The target is a putative bacteriophage protein from the Terrabacteria group, possibly a single domain of it: MADRPIPTIGRNVHFQTYGTPGGEFPSQTCAAIITHVYPDDEPDKGDMVDLKVIYRNGDSYKTFVNRADEPTPGCWNWPPRV

The starting design is a 66-residue minibinder: SEAELALNFAKVEALYTMLMVLDQIKENYLKSGDKKAAKKIAKLMSSVRRERSATQKRILEIHKAQ

Here is the predicted structure of the unmutated complex.
Amino acid sequence: MADRPIPTIGRNVHFQTYGTPGGEFPSQTCAAIITHVYPDDEPDKGDMVDLKVIYRNGDSYKTFVNRADEPTPGCWNWPPRV
Amino acid sequence: SEAELALNFAKVEALYTMLMVLDQIKENYLKSGDKKAAKKIAKLMSSVRRERSATQKRILEIHKAQ
């Protein structure tokens, strides 16, 4: 019934930053765009993608980014429904 | 703690570097036509990905405890 959304190039997603160990900058949600999709591997379907992460004053490219069900540092997640 | 976060950040970076190297090795095997070796590398990459995911979850848990 509820199929999991499939990541595709160009989809808008969220990426969670790591923050700093001392807490000077907290982990935060950033907008990101999927730039590459990897085939799923058994037994671990990670929905791994590459991203263009968009910050207020710039962007960065990240590779080998795994999906997480909840906001998790270093992972991408589907934006929550409104 | 700050020290525990720094150690886990370093671990994530090391695992990411391992994925980059393994991906290059896999691509080299594919270019040479050795699909069996490439598949073995892909399985190693899956193990590295799982360890990185566990480390990222540990970072999240540390954040939640602070």

Two binder helices lie across a site made mostly of loops. On helix 1, Phe9 rests on the target loop from Tyr18 to Pro21, while Tyr16, Leu19, Met20 and Asp23 gather around target Phe64. Helix 2 runs past target Met48 and Asn66 to the stretch from Glu70 to Cys75, and also meets target Tyr18.

All structures here are modeled, and every effect on binding is predicted rather than measured. Each mutant is compared with its parent, the best design so far.

## F9M/R52H/S53E

F9M/R52H/S53E ranks far worse than the starting design. The swaps take an aromatic ring off the target's Tyr18 loop and replace Arg52 and Ser53, which hydrogen bond to the target's Phe64 backbone and Asn66, respectively. The mutant cannot be placed reliably, so the cause stays open.

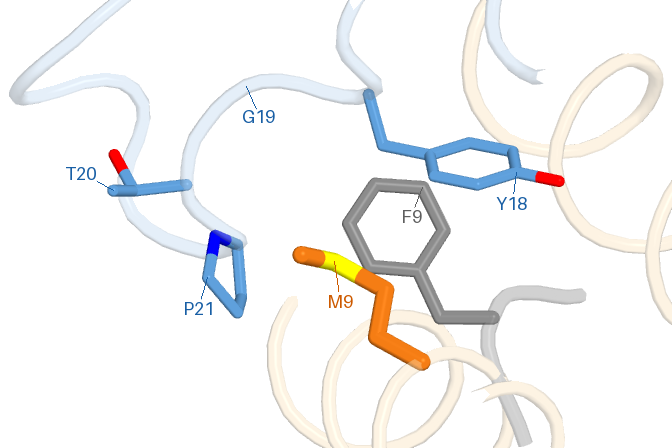
F9M is shown with the old side chain in gray, the new one in orange and target Tyr18 through Pro21 in blue. Only one of the repeated predictions is pictured each time, with dashes for its possible hydrogen bonds; the text goes by what most predictions agree on, which may be fewer bonds.

## D23P/K43Y/R50L

D23P/K43Y/R50L is predicted to weaken binding. Pro23 only grazes target Phe64, where Asp23 packs, and binder positions 43 and 50 stay off the interface. Binder Ser53 also loses its hydrogen bond to target Asn66. Proline may distort helix 1, though its effect is not isolated.

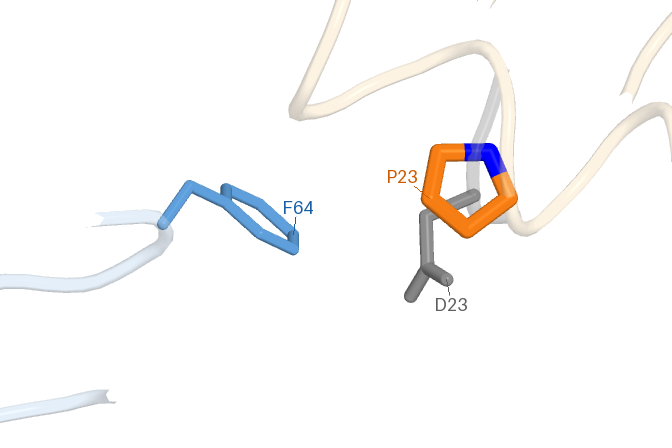
D23P appears beside target Phe64.

## A6T/F9V/I59Q

With A6T/F9V/I59Q, affinity is expected to fall sharply. In the parent, Ala6 touches target Pro21, Phe9 covers the same loop, and Ile59 lies against target Tyr18 and Pro73. No dependable binding mode emerges, but a small valine and a polar glutamine plausibly fit these surfaces poorly.

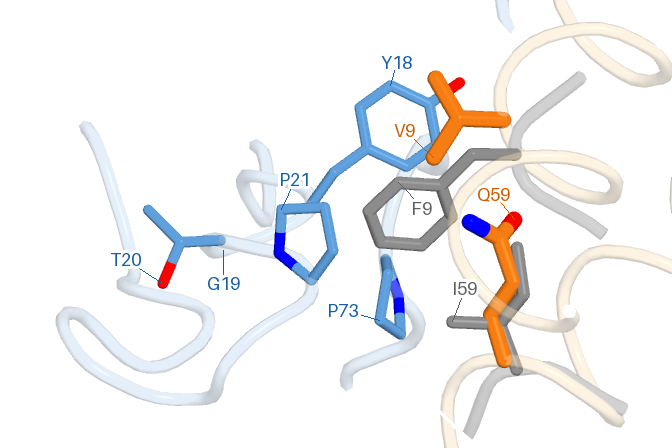
F9V and I59Q are drawn with target Tyr18 through Pro21 and Pro73.

## S53A/Q56N

The pair S53A/Q56N is predicted to destabilize the complex. Ala53 lacks the hydroxyl that bonds to target Asn66. Asn56 keeps the hydrogen bond to target Tyr18, but its backbone partner shifts from target Gly74 to Pro73. Either the missing hydroxyl or the shorter amide could be responsible.

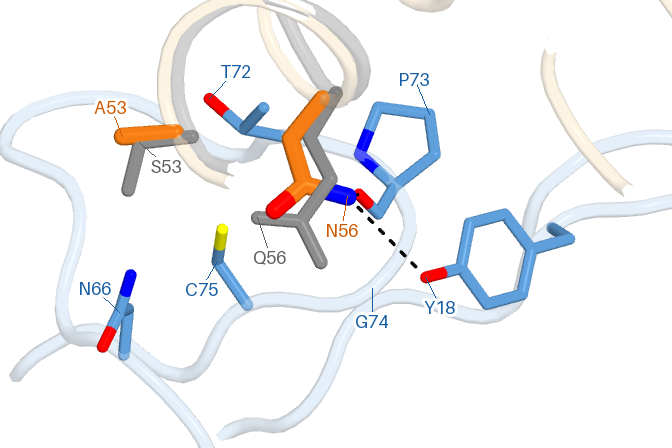
Q56N and S53A are shown with target Tyr18, Asn66 and Thr72 through Cys75.

## H63Q

H63Q is predicted to strengthen binding, and this mutant becomes the parent. Near the end of helix 2, histidine and glutamine both hydrogen bond to the backbone of target Tyr18. The contacts therefore do not explain the gain, although a flexible amide might make that bond with better geometry.

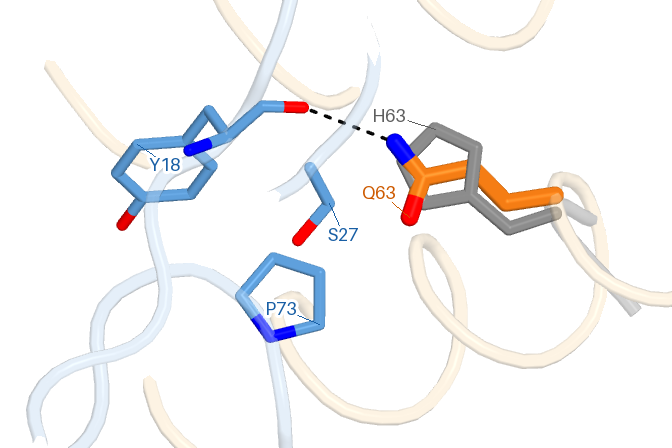
H63Q is shown among target Tyr18, Ser27 and Pro73.

## Q63E

Q63E is expected to reduce affinity. The side chain's backbone partner moves from target Tyr18 to Gly19, while binder Ala6, Phe9 and Val12 lose packing along that loop. Glutamate has nearly glutamine's shape but is charged and cannot ordinarily donate a hydrogen bond, which may shift how the loop sits.

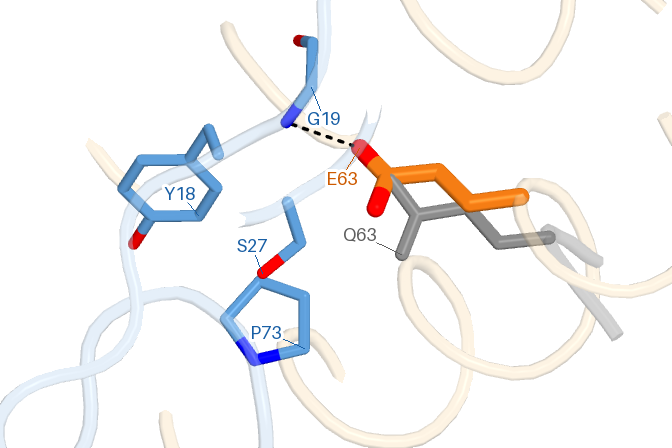
Target Tyr18, Gly19, Ser27 and Pro73 are drawn around Q63E.

## R52K

R52K leaves predicted binding about unchanged, and the parent keeps Arg52. Lysine preserves the hydrogen bond to the backbone of target Phe64 but no longer packs against that residue. This suggests that a long hydrogen bond donor matters more here than the packing does.

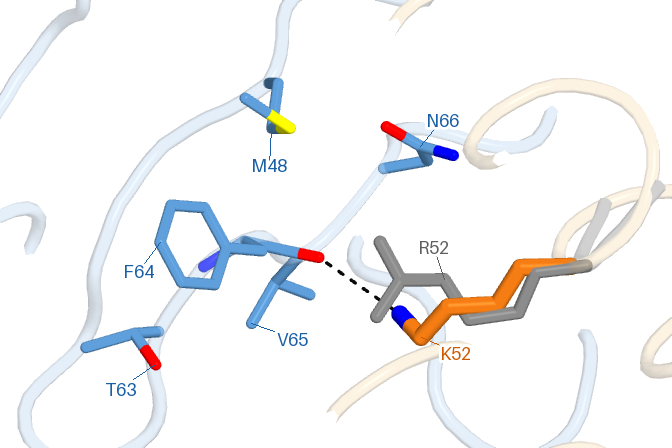
R52K appears with target Met48 and Thr63 through Asn66.

## Q56N/I59W

Q56N/I59W is predicted to destabilize the complex severely, and its placement is uncertain. The parent's Gln56 links target Tyr18 to the Gly74 backbone, with Ile59 packed alongside. Asn56 still allows a defined complex when paired with Ala53, so suspicion falls on tryptophan's bulk, alone or in combination.

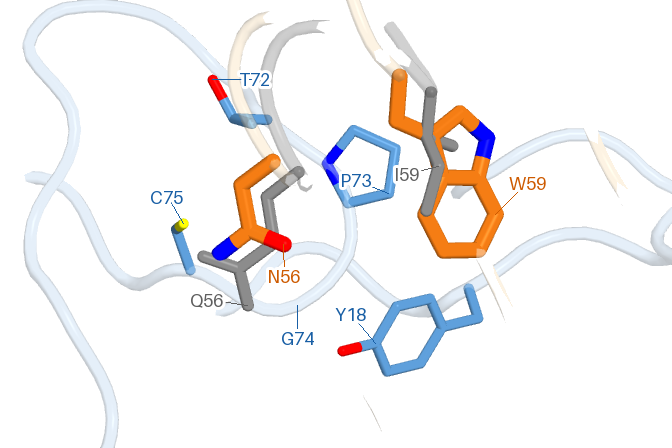
Q56N and I59W are shown with target Tyr18 and Thr72 through Cys75.

## V12I/Q56E/L60I

The mutant V12I/Q56E/L60I ranks much worse. The binder sits differently, and none of the new side chains holds a lasting contact. Gone are Val12's packing on target Tyr18, Gln56's hydrogen bonds and Leu60's fit against target Glu70, Thr72 and Pro73. A charge at position 56 is one possible cause, and altered branching at the other positions is another.

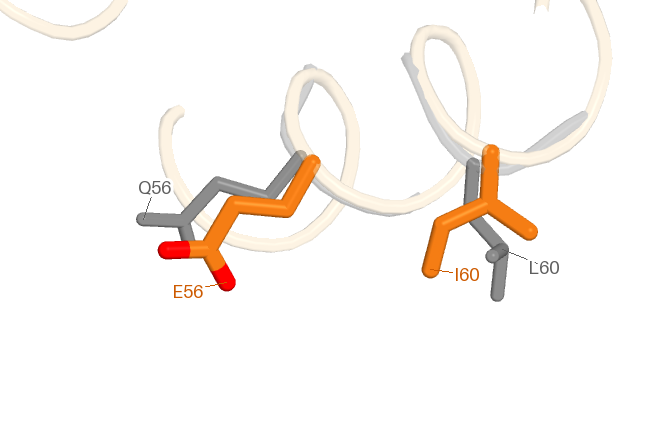
Q56E and L60I are shown with the old binder laid onto the new pose and no target residue near enough to draw.

## V12I/R49A/R52Q

V12I/R49A/R52Q is expected to reduce affinity greatly. The parent's arginines hold helix 2 against target Met48 and Phe64. In the mutant the binder relocates: Ala49 and Gln52 merely brush the region around target Thr72, and Ile12 leaves target Tyr18. The shorter side chains may lack the reach to anchor the helix.

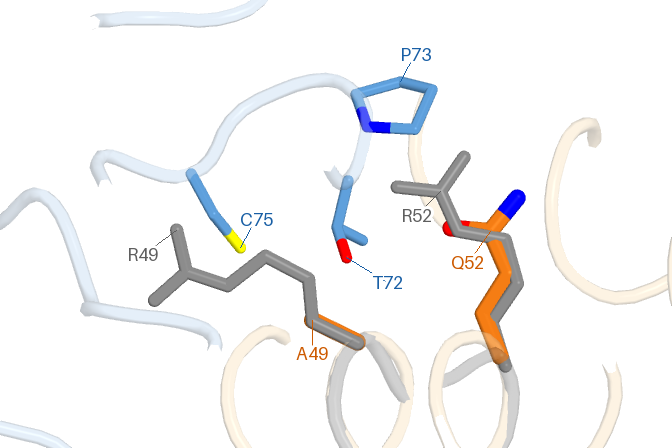
R49A and R52Q appear with target Thr72, Pro73 and Cys75, with the old binder superimposed on the new pose.

## A37K

A37K ranks level with the parent and is not kept. Neither alanine nor lysine engages the target from this spot early in helix 2, which fits the neutral result.

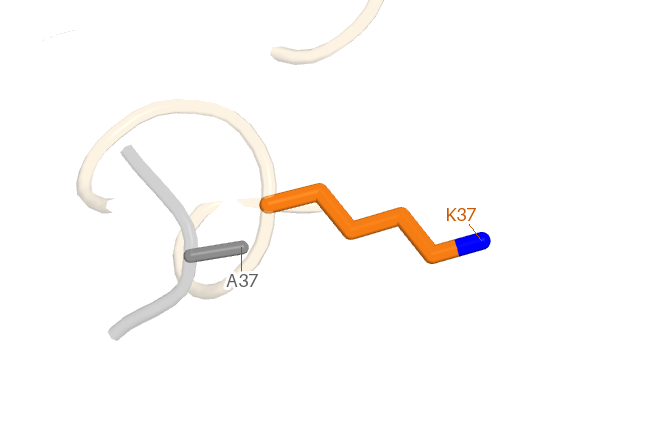
A37K is shown with no target residue close enough to draw.

## V12I/R49M

Binding is predicted to weaken greatly with V12I/R49M. Ile12 still meets target Tyr18, and Met49 adds target Phe64 to the existing Met48 contact. Helix 1 loosens, however: Phe9 loses target Gly19, Met20 loses target Phe64, and Tyr16 loses its bond to target Thr63. Since helix 2 gains contacts meanwhile, the size of the drop is not well explained.

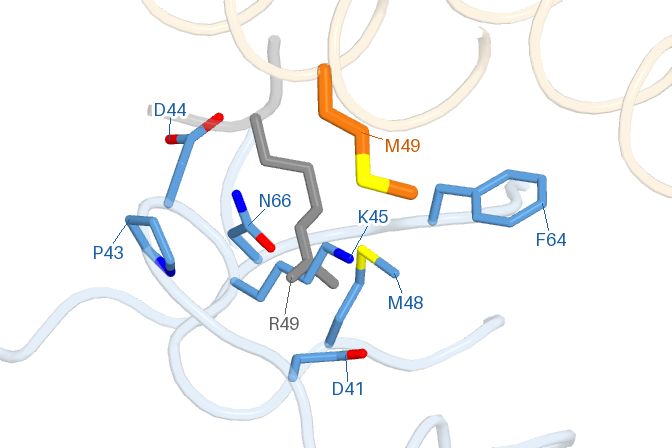
R49M is drawn among target residues including Asp41, Asp44, Met48 and Phe64.

## Y16H/R49K/R52G

Y16H/R49K/R52G ranks far worse. In a changed binding mode, His16 bonds to target His36 in place of Thr63, and Lys49 forms a salt bridge with target Asp41. Gly52 gives up the bond to the target's Phe64 backbone and may also soften helix 2. New contacts need not compensate for a lost arrangement.

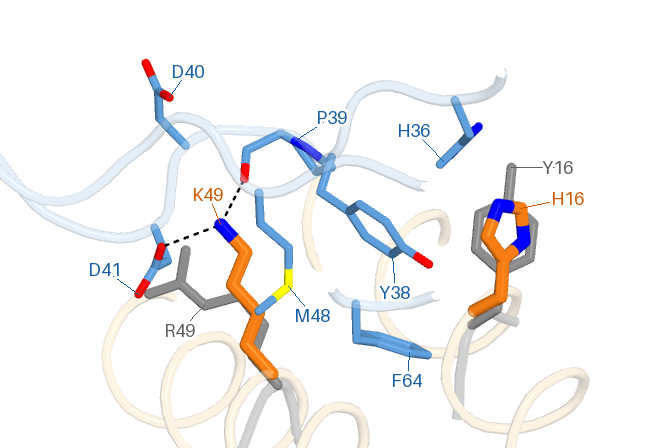
R49K and Y16H appear near target His36, Tyr38, Asp41 and Met48, with the old binder laid onto the new pose.

## L5F/R52H/L60V

L5F/R52H/L60V is predicted to destabilize the complex badly, leaving no trustworthy model of its contacts. The swaps enlarge Leu5 beside target Pro21, shorten the donor reaching target Phe64, and trim Leu60 against target Glu70, Thr72 and Pro73. Both mutants containing His52 fare very poorly, but neither tests it alone.

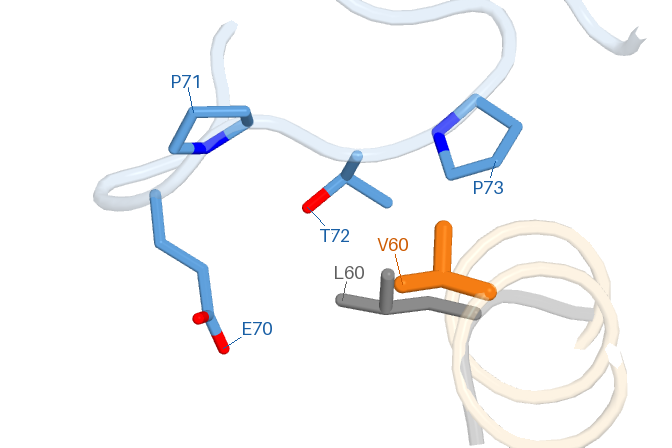
L60V is shown with target Glu70 through Pro73, with the mutant laid onto the parent's pose.

## D23R

D23R ranks worse than the parent. Arginine keeps the contact with target Phe64 and extends to target Tyr38. Elsewhere, binder Arg52 trades packing on target Phe64 for a bond to Asn66, and binder Gln56 stops packing on target Gly74. Reaching Tyr38 is evidently not enough, perhaps because a flexible, charged chain suits this patch poorly.

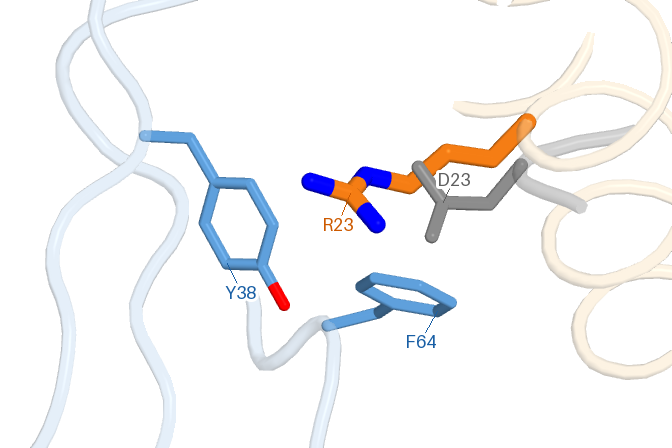
D23R appears beside target Tyr38 and Phe64.

## S46W

S46W is expected to leave affinity much the same, and is not carried forward. Ser46 has no steady partner, whereas tryptophan leans on target Lys45, and binder Lys26 gains a salt bridge to target Asp40. Such contacts with charged, probably exposed side chains may be worth little.

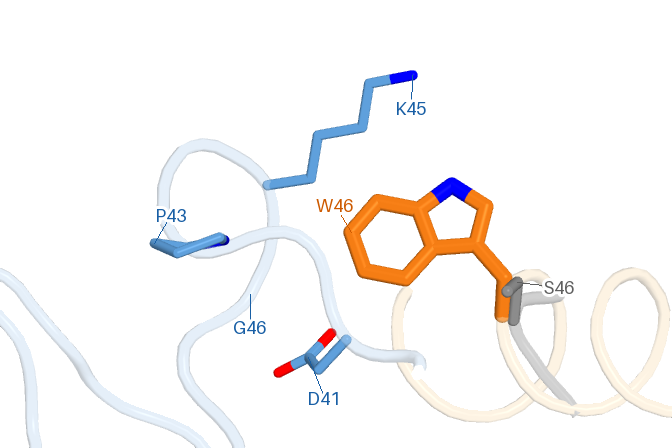
S46W is drawn with target Asp41, Pro43, Lys45 and Gly46.

## D23Y/K40E

D23Y/K40E is expected to enhance affinity, and both swaps pass into the parent. Tyr23 packs against target Tyr38 as well as Phe64, while binder position 40 remains off the interface. Binder Leu19, Arg52 and Gln56 each shed some packing. Arg23 reaches the same target rings without benefit, so an aromatic side chain may suit them better, although Glu40 could also contribute.

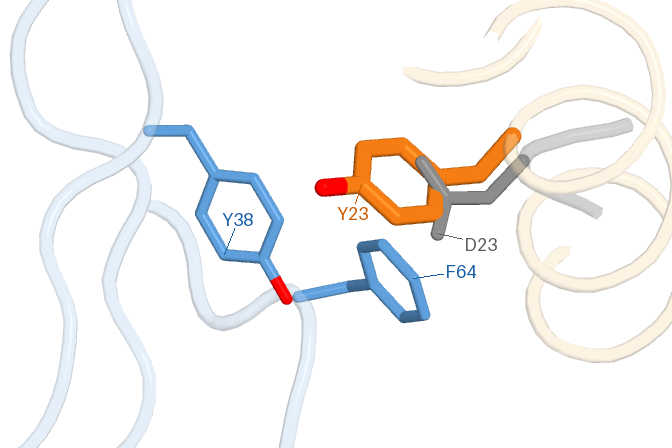
Target Tyr38 and Phe64 are shown with D23Y.

## S46N/Q56W

S46N/Q56W is predicted to weaken binding drastically, and the binder finds no convincing placement. The parent's Ser46 only skims target Glu42, whereas Gln56 bonds to target Tyr18 and the Gly74 backbone and rests on Cys75. Given the earlier tolerance at position 46, the likelier cause is a bulky indole displacing those hydrogen bonds.

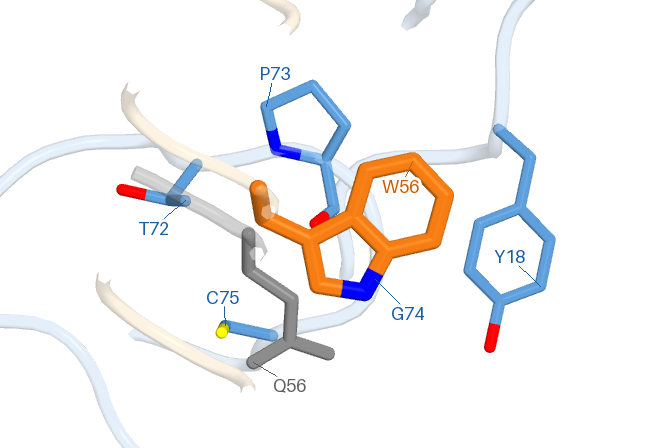
Q56W is shown with target Tyr18 and Thr72 through Cys75.

## V12A/Y16L/L30K

V12A/Y16L/L30K is predicted to stabilize the complex, and all three swaps are kept. Ala12 still touches target Tyr18, Leu16 packs on target Phe64 without tyrosine's bond to Thr63, and position 30 stays clear of the target. Binder Leu19 returns to target Phe64. On helix 2, Ser46 bonds to the backbone of target Asp44, and Arg49 exchanges a bond to target Asn66 for a salt bridge with Asp44. Smaller side chains on helix 1 may let the binder settle more snugly, though no single swap can take the credit.

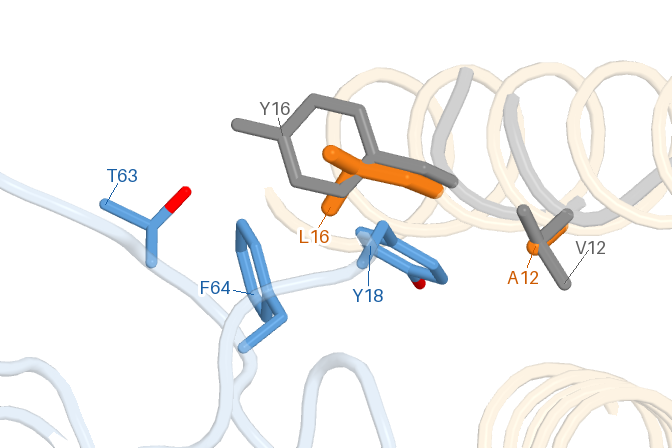
Y16L and V12A are drawn with target Tyr18, Thr63 and Phe64.

## The resulting design

The best design overall carries V12A/Y16L/D23Y/L30K/K40E/H63Q, ranks far better than the start and has a confidently modeled interface: SEAELALNFAKAEALLTMLMVLYQIKENYKKSGDKKAAKEIAKLMSSVRRERSATQKRILEIQKAQ

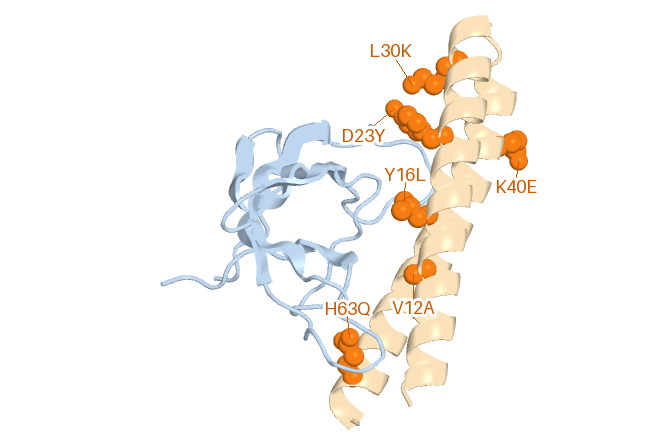
The whole complex shows the target in pale blue and the binder in pale orange, with side chains that differ from the start as orange spheres.

## What this target wants

Around target Phe64, the predictions favor a hydrophobic face of binder Leu16, Leu19 and Met20, with an aromatic Tyr23 extending to target Tyr38. Along the target's Tyr18 loop, they favor keeping binder Phe9, with a small residue at position 12 and neutral glutamine at 63. That glutamine is the only gain traced to a single swap.

On helix 2, the favored design uses Gln56 to bond to target Tyr18, Asn66 and the Gly74 backbone, with aliphatic Ile59 and Leu60 against target Pro73. Position 52 appears to need a long donor, arginine or lysine, for the target's Phe64 backbone. Binder Arg49 and Lys64 supply positive charges opposite target Asp44 and Glu70.

The predictions disfavor glutamate at binder position 63 and arginine at 23, each tested alone. From combined swaps, and so with less certainty, they also argue against isoleucine at 12, proline at 23, shorter side chains at 49 or 52, and replacing Phe9, Gln56, Ile59 or Leu60.